A binder for this site has to grip a β-sheet face where small side chains offer little to hold, burying scattered nonpolar groups while accommodating the charges around them. The target is a DUF3617 family protein from the Telluria group. Every complex described here is a computed model, and every binding outcome is a prediction rather than a measurement.

Target sequence: MKKNCKAKAFVVLAMFFANGLGHTQVSGKIGGTWEGFVGQKILRMDVVTLKPEDGYVAAEFAVAEPGCSGGIAGIGKVKGNSMVLTQYMANKDERSCMVTMQFDEKGETVKVSESSCSDFHGASCNFSGEMRRVRPN

Starting minibinder, 93 residues: MRLRIRLVLEEDGRERVVHEKIRPLPENLDNPAYESIFRALPAQGDIAARFAYENFEDFEPLDLDGPETGRFPVPEEIDGERLYVEIARLEDD

The predicted pose of the binder on its target:
């Protein structure tokens, strides 16, 4: 597959990196605090970069609305503009909750969806929504 | 009294601190053992403390009367590097 992206007169070579295509697009950009508001739902995430060149971060993510809340924390694996976050537990063979996050290219907004996370939030809410990076004061 | 909480990556004896936060000791600890401190920390929104709490098992906890620093391995490798949660009790200088 030839990449037309190489015609963008970019510093990118043949190409990008040490392993695979080189680097994950957003992993080095997403550290910090994220917040979102969808109706009465508040979403919040804190991200710490672990190994951004290989797409690894640590994240704690939570939602809250009247009468319902939930959250997970774990190691996130970033590929391109997408991250999968799973609940970190010592016995990880027993968990199936996955939170998928789609960042914009600049790492300023993120859309969140979930799979099999009913054990991690109340019945009347879910992890779905949208967040934006919180600027430092 | 303060706690220093770190996430540390390690490969072949070389370490790098990728996250650090210094927090006051929670005021309501009846038992100052590291286990009691771990159980109190997740309520304060610290990701390294959350990892320690979620990884805690029924093994002998670190004793505050023992070594100044406790280290809890995260059982998942990250491209050949090991991740640790490190908690240290800092003296009031």
């Amino acid at each position: 597959m030839k990449k037309n992206c190489k015609a963008k007169a970019f510093v990118v070579l043949a190409m990008f990196f040490a392993n695979g295509l080189g680097h994950t697009q957003v992993s080095g950009k997403i550290g910090g605090t994220w917040e979102g508001f969808v109706g009465q739902k508040i979403l919040r995430m804190d991200v710490v970069t672990l190994k951004p060149e290989d797409g690894y971060v640590a994240a704690e993510f939570a939602v809250a609305e009247p009468g319902c809340s939930g959250g997970i924390a774990g190691i996130g694996k970033v590929k391109g503009n997408s991250m999968v976050l799973t609940q970190y537990m010592a016995n990880k063979d027993e968990r199936s909750c996955m939170v998928t996050m789609q960042f914009d290219e600049k790492g300023e907004t993120v859309k969140v969806s979930e799979s099999s996370c009913s054990d991690f939030h109340g019945a009347s809410c879910n992890f779905s929504g949208e967040m934006r990076r919180v600027r430092p004061n | 009294m303060r706690l220093r909480i770190r996430l540390v990556l390690e490969e072949d004896g070389r370490e790098r601190v990728v996250h650090e936060k210094i927090r006051p000791l929670p005021e309501n600890l009846d038992n100052p053992a590291y286990e009691s401190i771990f159980r109190a920390l997740p309520a304060q929104g610290d990701i390294a403390a959350r990892f320690a709490y979620e990884n805690f098992e029924d093994f002998e906890p670190l004793d505050l009367d023992g070594p100044e620093t406790g280290r809890f391995p995260v059982p998942e490798e990250i491209d050949g590097e090991r991740l640790y949660v490190e908690i240290a009790r800092l003296e009031d200088d």

At the start, the binder's second helix lays Ile47 and Phe51 across the sheet near target Ala58. Its strands meet target Val48 and Leu50, and a loop including Val74 to Glu81 reaches target Tyr88, Tyr56 and Lys51. Each trial edits the current lead, the best binder so far, which is initially the starting design.

## Trial 1: Ala33→Thr + Glu76→Leu

Both are loop positions: Ala33 has no lasting target contact, and Glu76 grazes target Ile75 and Tyr88. The predicted effect on binding, judged against the current lead, is neutral, and neither edit is kept. Leu76 packs against both residues, and binder Gln44 meets target Arg44, but the added packing brings no evident benefit.

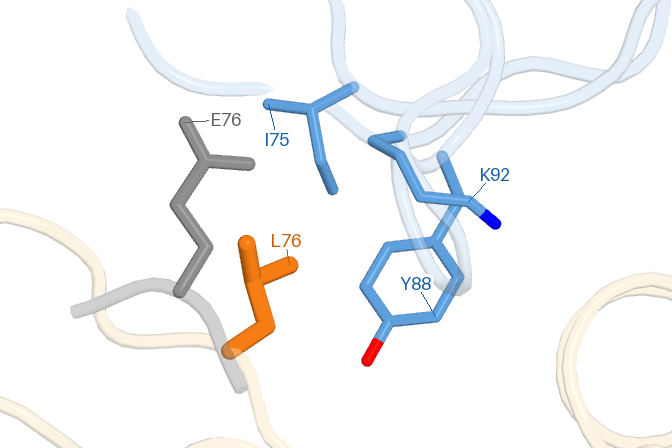
Glu76→Leu near target Ile75 and Tyr88, with the old side chain gray, the new one orange and target residues blue. Only one of the repeated predictions is pictured each time, with dashes for its possible hydrogen bonds; only those that persist from model to model count as bonds in the text.

## Trial 2: Arg50→Tyr + Phe51→Leu

In helix 2, Arg50 forms a salt bridge with target Glu60 and touches Ala73, while Phe51 covers target Ala58, Gly74 and Ile75. Following these edits, the modelled complex shows about the same binding, so the lead stands. Tyr50 retains target Ala73 and hydrogen-bonds to Gln87, and Leu51 moves to target Tyr88. The new contacts may offset those lost.

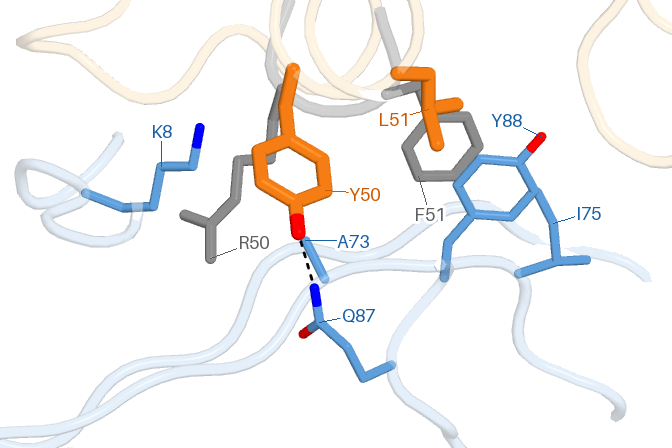
Arg50→Tyr + Phe51→Leu near target Ala73, Gln87 and Tyr88, with the old binder overlaid on the new pose.

## Trial 3: Val18→Ile + Phe51→Tyr

Val18, in strand 2, brushes target Val48, Thr49 and Leu50; Phe51 lies over target Ala58, Gly74 and Ile75. Relative to the current lead, the pair is likely to be very detrimental to binding, and it is dropped. The variant cannot be placed reliably on the target. One possibility is that the nonpolar patch offers the tyrosine hydroxyl no partner.

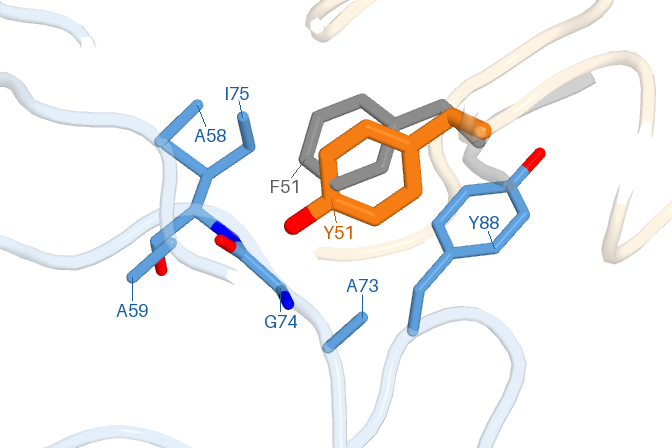
Phe51→Tyr with target Ala58, Gly74 and Ile75.

## Trial 4: Leu7→Tyr + Asp46→Gln + Phe51→Tyr

Leu7, in strand 1, lightly touches target Val48 and Leu50, and loop residue Asp46 skims target Glu60. Phe51 occupies the patch around target Gly74. The binder with these edits is a weaker predicted hit than the current lead and is set aside.

The pose shifts: Tyr7 meets target Leu50 and Ala58, Gln46 stays marginal, and Tyr51 moves to target Tyr88 and Met89. Binder Ile47 loses target Ala58, Ala59 and Glu60. A second setback involving Tyr51 suggests the hydroxyl is unwelcome, though neither trial isolates it.

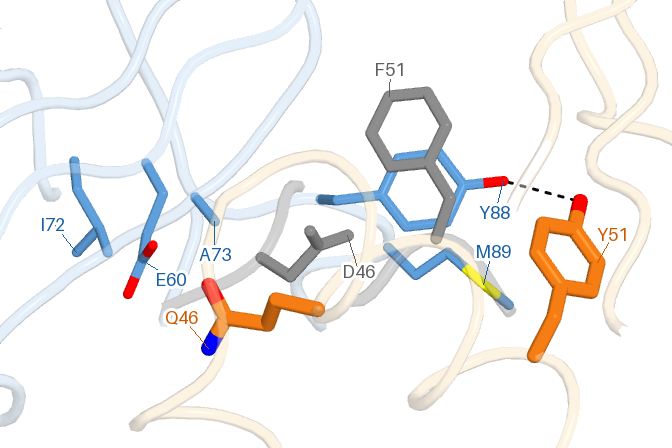
Phe51→Tyr + Asp46→Gln near target Glu60, Tyr88 and Met89, with the old binder overlaid on the new pose.

## Trial 5: Glu57→Trp + Ile78→Gln

Of these loop residues, Glu57 makes no regular contact, while Ile78 rests on target Lys51 and Tyr56. The edits probably leave the binder holding the target far less tightly than the current lead, which stays. No dependable pose emerges. A polar amide may be a poor substitute for isoleucine against an aromatic ring, although Trp57 could also contribute.

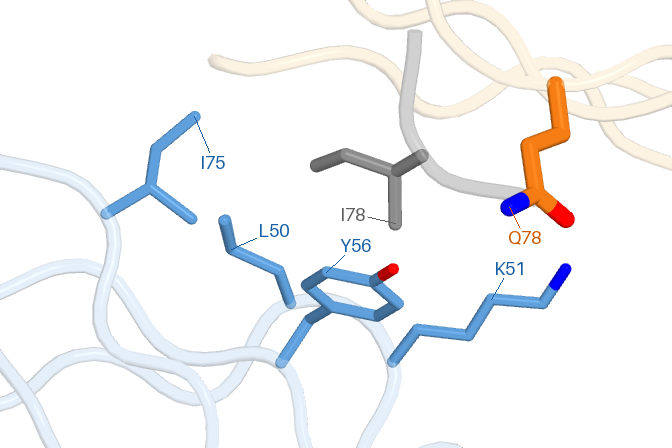
Ile78→Gln, placed on the earlier pose, near target Lys51 and Tyr56.

## Trial 6: Leu7→Phe + Glu54→Leu

Leu7 just reaches target Val48 and Leu50, and Glu54 in helix 2 leans on target Tyr88. Judged against the current lead, the computed effect is a large reduction in binding, and both edits are discarded. The model gives no trustworthy arrangement, so contacts cannot show whether added bulk at 7 or lost polarity at 54 matters more.

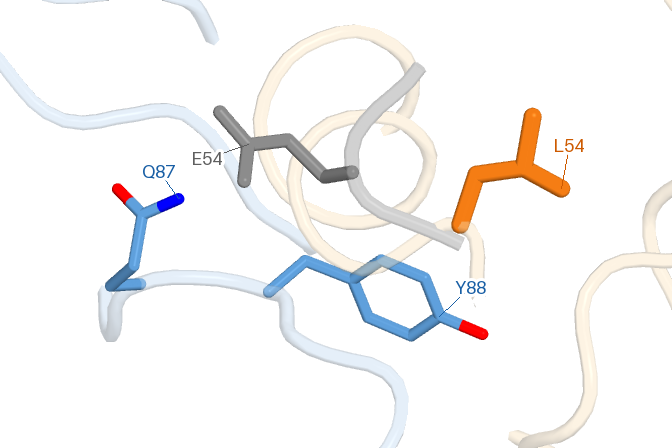
Glu54→Leu, placed on the earlier pose, near target Gln87 and Tyr88.

## Trial 7: Glu54→Gln + Asn55→Tyr

These helix 2 neighbours both touch target Tyr88. Following the edits, the complex shows improved predicted binding, and the variant becomes the current lead. Gln54 hydrogen-bonds to target Gln87, while Tyr55 skims target Ala73, Gly74 and Tyr88. Binder Val18 gains target Val48, and binder Ile78 takes over target Ile75 from Phe51. An amide can donate hydrogen bonds as a carboxylate cannot, which may help, but the gain belongs to the pair.

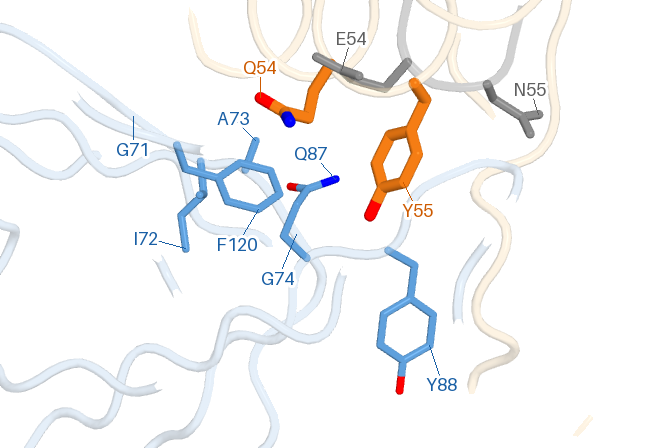
Glu54→Gln + Asn55→Tyr with target Ala73, Gly74, Gln87 and Tyr88.

## Trial 8: Ala33→Thr + Glu81→Asp

Ala33 has no steady partner, and loop residue Glu81 forms a salt bridge with target Lys51. The pair is predicted to benefit binding relative to the current lead, and both edits carry forward. Asp81 keeps the bridge, binder Glu11 adds another to the same lysine, and binder Glu76 packs against target Ile75 and hydrogen-bonds to its backbone. The shorter acid may let Glu11 share the lysine.

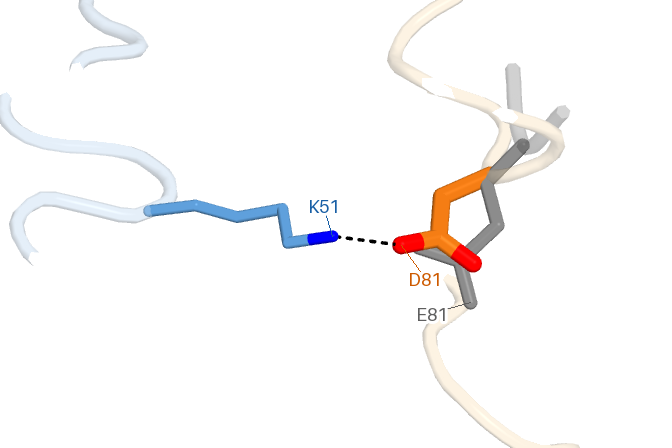
Glu81→Asp beside target Lys51.

## Trial 9: Ser36→Gln + Pro42→Ala

Neither of these helix 1 residues consistently touches the target. The binder with both edits is a stronger predicted hit than the current lead and replaces it. The new residues also stay out of contact, while binder Glu76 switches its hydrogen bond to the backbone of target Tyr88. Contacts do not clearly explain the gain; replacing proline may steady the helix.

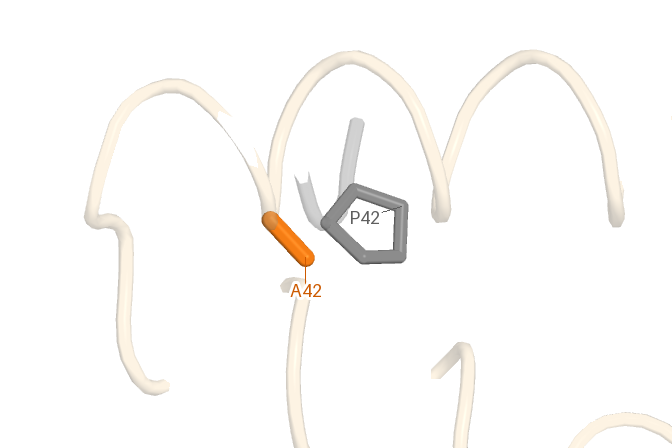
Pro42→Ala, with no target residue near enough to draw.

## Trial 10: Leu7→Phe + Arg16→Gln + Asp79→Glu

Leu7 now grazes target Ala58, and Arg16 in strand 2 hydrogen-bonds to the backbone of target Leu50. Loop residue Asp79 hydrogen-bonds to target Tyr56, close to the like charge of target Asp54. The edits probably leave binding about as tight as in the current lead, and none is kept.

Phe7 packs against target Val48 and Ala58, Gln16 loses contact, and Glu79 keeps the same neighbours. Better packing may balance lost hydrogen bonding. Phe7 is evidently tolerable in this setting.

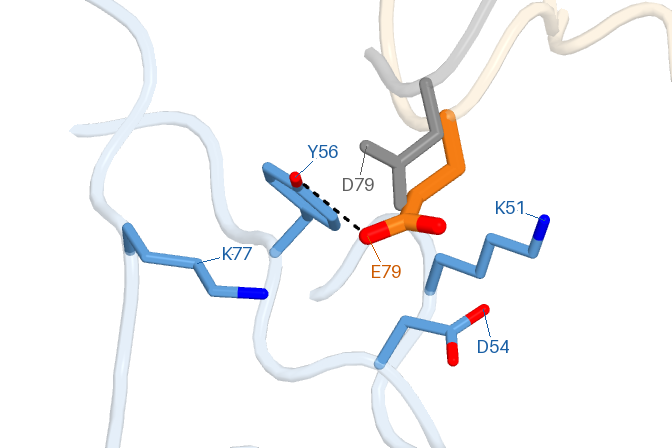
Asp79→Glu with target Lys51, Asp54 and Tyr56.

## Trial 11: Leu7→Met + Val18→Tyr + Ile47→Ala

Leu7 scarcely reaches target Ala58, Val18 sits on target Val48 and Leu50, and Ile47 spans target Val48 and Ala58 to Glu60. The predicted effect on binding, judged against the current lead, is an improvement, and all three edits are kept.

Met7 covers target Val48 and Ala58, Tyr18 lies against target Leu50 and Lys51, and Ala47 touches target Asp46. Binder Phe51 regains target Ile75, and binder Gln54 reaches target Glu60 and the Gly71 backbone, though binder Arg16 loses its hydrogen bond. Flexible methionine plausibly fills space vacated by Ile47, so these edits may depend on each other.

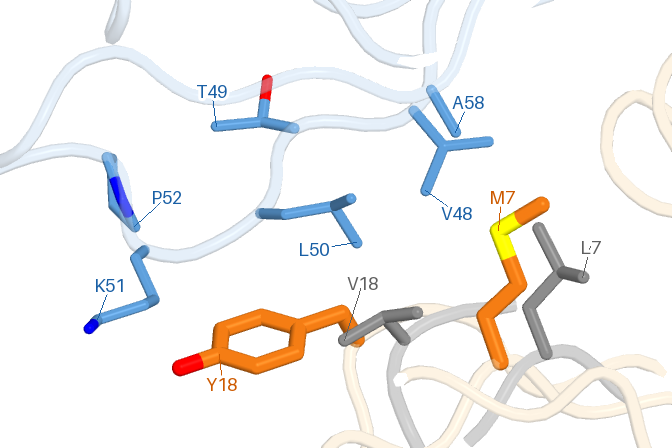
Val18→Tyr + Leu7→Met with target Val48, Leu50, Lys51 and Ala58.

## Trial 12: Glu76→Tyr + Ile78→Trp

In the loop, Glu76 touches target Ile75 and Tyr88 and again hydrogen-bonds to the Ile75 backbone. Ile78 nestles among target Leu50, Tyr56 and Ile75. Following the edits, the modelled complex shows severely impaired binding, and the lead is unchanged. Both aromatics keep these partners, but binder Phe51 loses target Ile75 and binder Gln54 loses its bond to target Gly71. A bulkier loop may unseat helix 2.

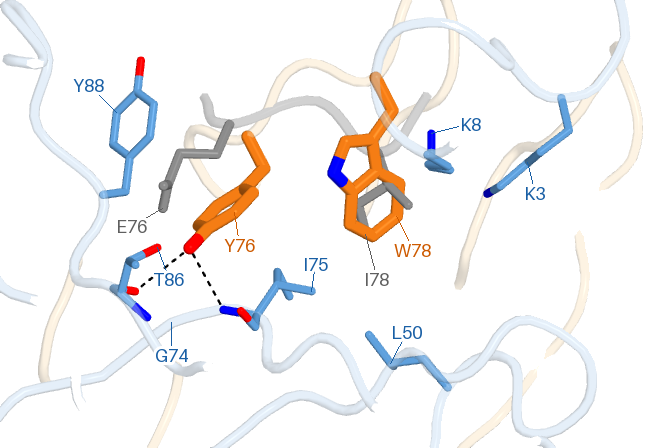
Glu76→Tyr + Ile78→Trp near target Leu50, Ile75 and Tyr88, with the old binder overlaid on the new pose.

## Trial 13: Met7→Val + Leu83→Gly

Met7 contacts target Val48 and Ala58, and Leu83 in strand 4 contacts target Leu50. Relative to the current lead, this pair is likely to be highly detrimental to binding and is not retained. The bound position is uncertain. Both edits remove nonpolar bulk, and glycine may also loosen the binder's own sheet.

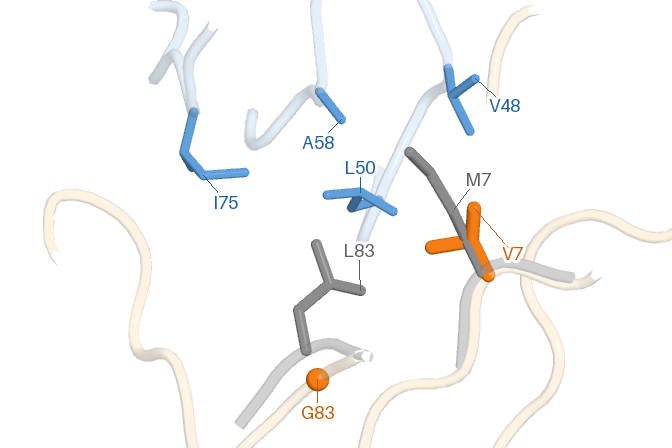
Met7→Val + Leu83→Gly, placed on the earlier pose, near target Val48, Leu50 and Ala58.

## Trial 14: Gln54→Asn + Glu76→Trp

Gln54 lies against target Glu60, Ile72 and Ala73 and bonds to the Gly71 backbone; Glu76 engages target Ile75 and Tyr88. The edits are expected to leave binding far looser than in the current lead, which stays. Asn54 bonds to target Glu60 instead, and Trp76 spreads onto the patch under binder Phe51, which loses target Ala73 and Ile75. Losing both backbone hydrogen bonds, or competition between the rings, could explain the drop.

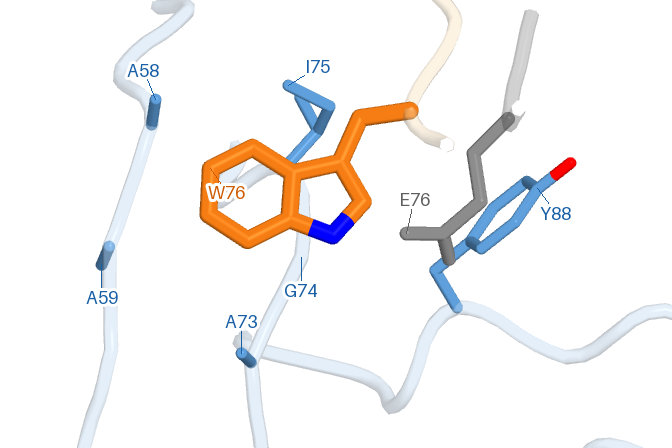
Glu76→Trp near target Ala73, Ile75 and Tyr88, with the old binder overlaid on the new pose.

## Trial 15: Tyr18→Asn + Arg50→Trp + Asp81→Val

Tyr18 covers target Leu50 and Lys51, Arg50 touches target Glu60 and the like-charged Arg44, and Asp81 pairs with target Lys51. The edited binder is a much weaker predicted hit than the current lead and is dropped. Asn18 bonds to the backbone of target Thr49 and Leu50, Trp50 meets target Glu60 and Ala73, and Val81 merely touches the lysine. These contacts may not repay the lost salt bridge and tyrosine packing.

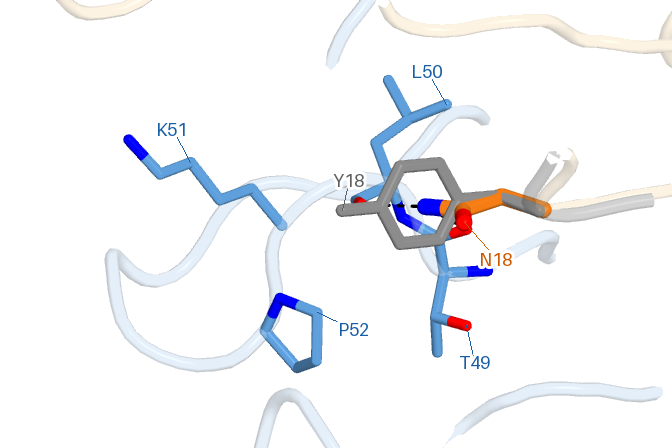
Tyr18→Asn with target Thr49, Leu50 and Lys51.

## Trial 16: Met7→Ile + Arg50→Val + Tyr55→Trp

Met7 rests on target Val48 and Ala58, Arg50 on target Arg44 and Glu60, and Tyr55 on target Ala73, Gly74 and Tyr88. The computed effect against the current lead is a large reduction in binding, so nothing carries forward. With no credible pose, explanations are tentative: isoleucine lacks methionine's reach, valine suits helices poorly, and tryptophan may crowd the sheet.

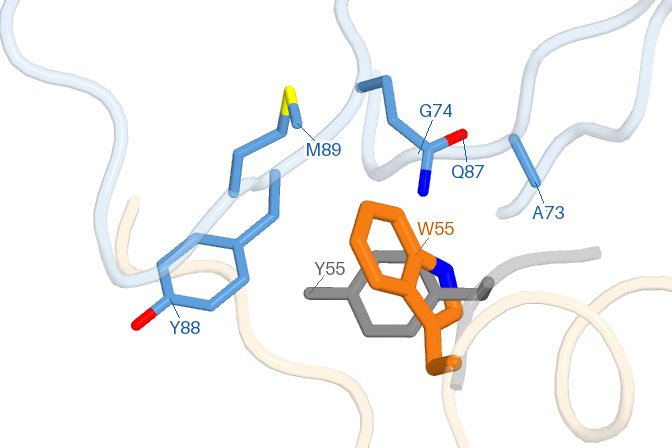
Tyr55→Trp, placed on the earlier pose, near target Ala73, Gly74 and Tyr88.

## Trial 17: Arg50→Lys + Phe51→Trp + Ile78→Arg

Arg50 adjoins target Arg44 and Glu60, Phe51 covers target Ala58, Ala59 and Ala73 to Ile75, and Ile78 meets target Leu50, Tyr56 and Ile75. Following these edits, predicted binding is greatly impaired, and the current lead remains. The model finds no convincing placement. Tryptophan may be too large for its patch, and Arg78 would bring a charge into largely nonpolar surroundings.

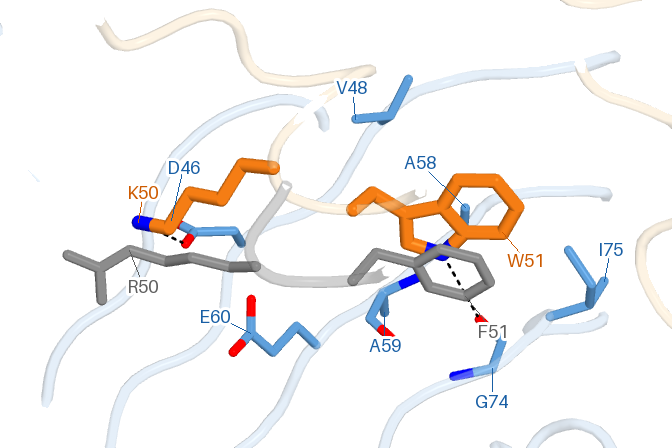
Phe51→Trp + Arg50→Lys with target Ala58, Glu60, Gly74 and Ile75.

## What this target wants

The best design combines the edits of trials 7, 8, 9 and 11. It is predicted to bind far better than the start, with a confidently modelled interface.

Final sequence: MRLRIRMVLEEDGRERVYHEKIRPLPENLDNPTYEQIFRALAAQGDAAARFAYQYFEDFEPLDLDGPETGRFPVPEEIDGDRLYVEIARLEDD

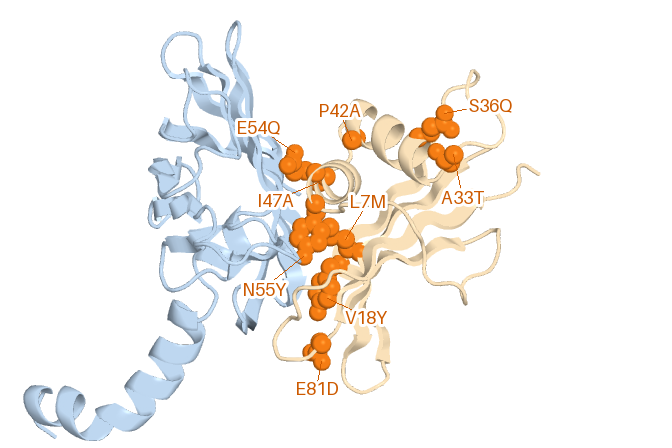
The final complex, with the target pale blue, the binder pale orange and side chains that differ from the start as orange spheres.

The predictions favor a closely fitted nonpolar centre. Binder Phe51 and Tyr55 lay their rings over the small residues around target Ala73 and Gly74. Flexible Met7, accompanied by small Ala47, reaches target Val48 and Ala58, while binder Tyr18 and the aliphatic Ile78 and Leu83 surround target Leu50.

At the edges, they favor polar groups with specific partners. Binder Gln54 and Glu76 hydrogen-bond to the target backbone at Gly71 and Ile75. The binder's acids at 11, 79 and 81 gather around target Lys51, with Asp79 also bonding to target Tyr56. Away from the interface, binder Gln36 and Ala42 are favored as a pair.

The predictions disfavor combinations containing tyrosine or tryptophan at binder position 51, polar or very large residues at 78, β-branched residues at 7, aromatics at 76, glycine at 83, or loss of the acid at 81. Each of these appears only alongside other edits, so the individual cautions remain inferences.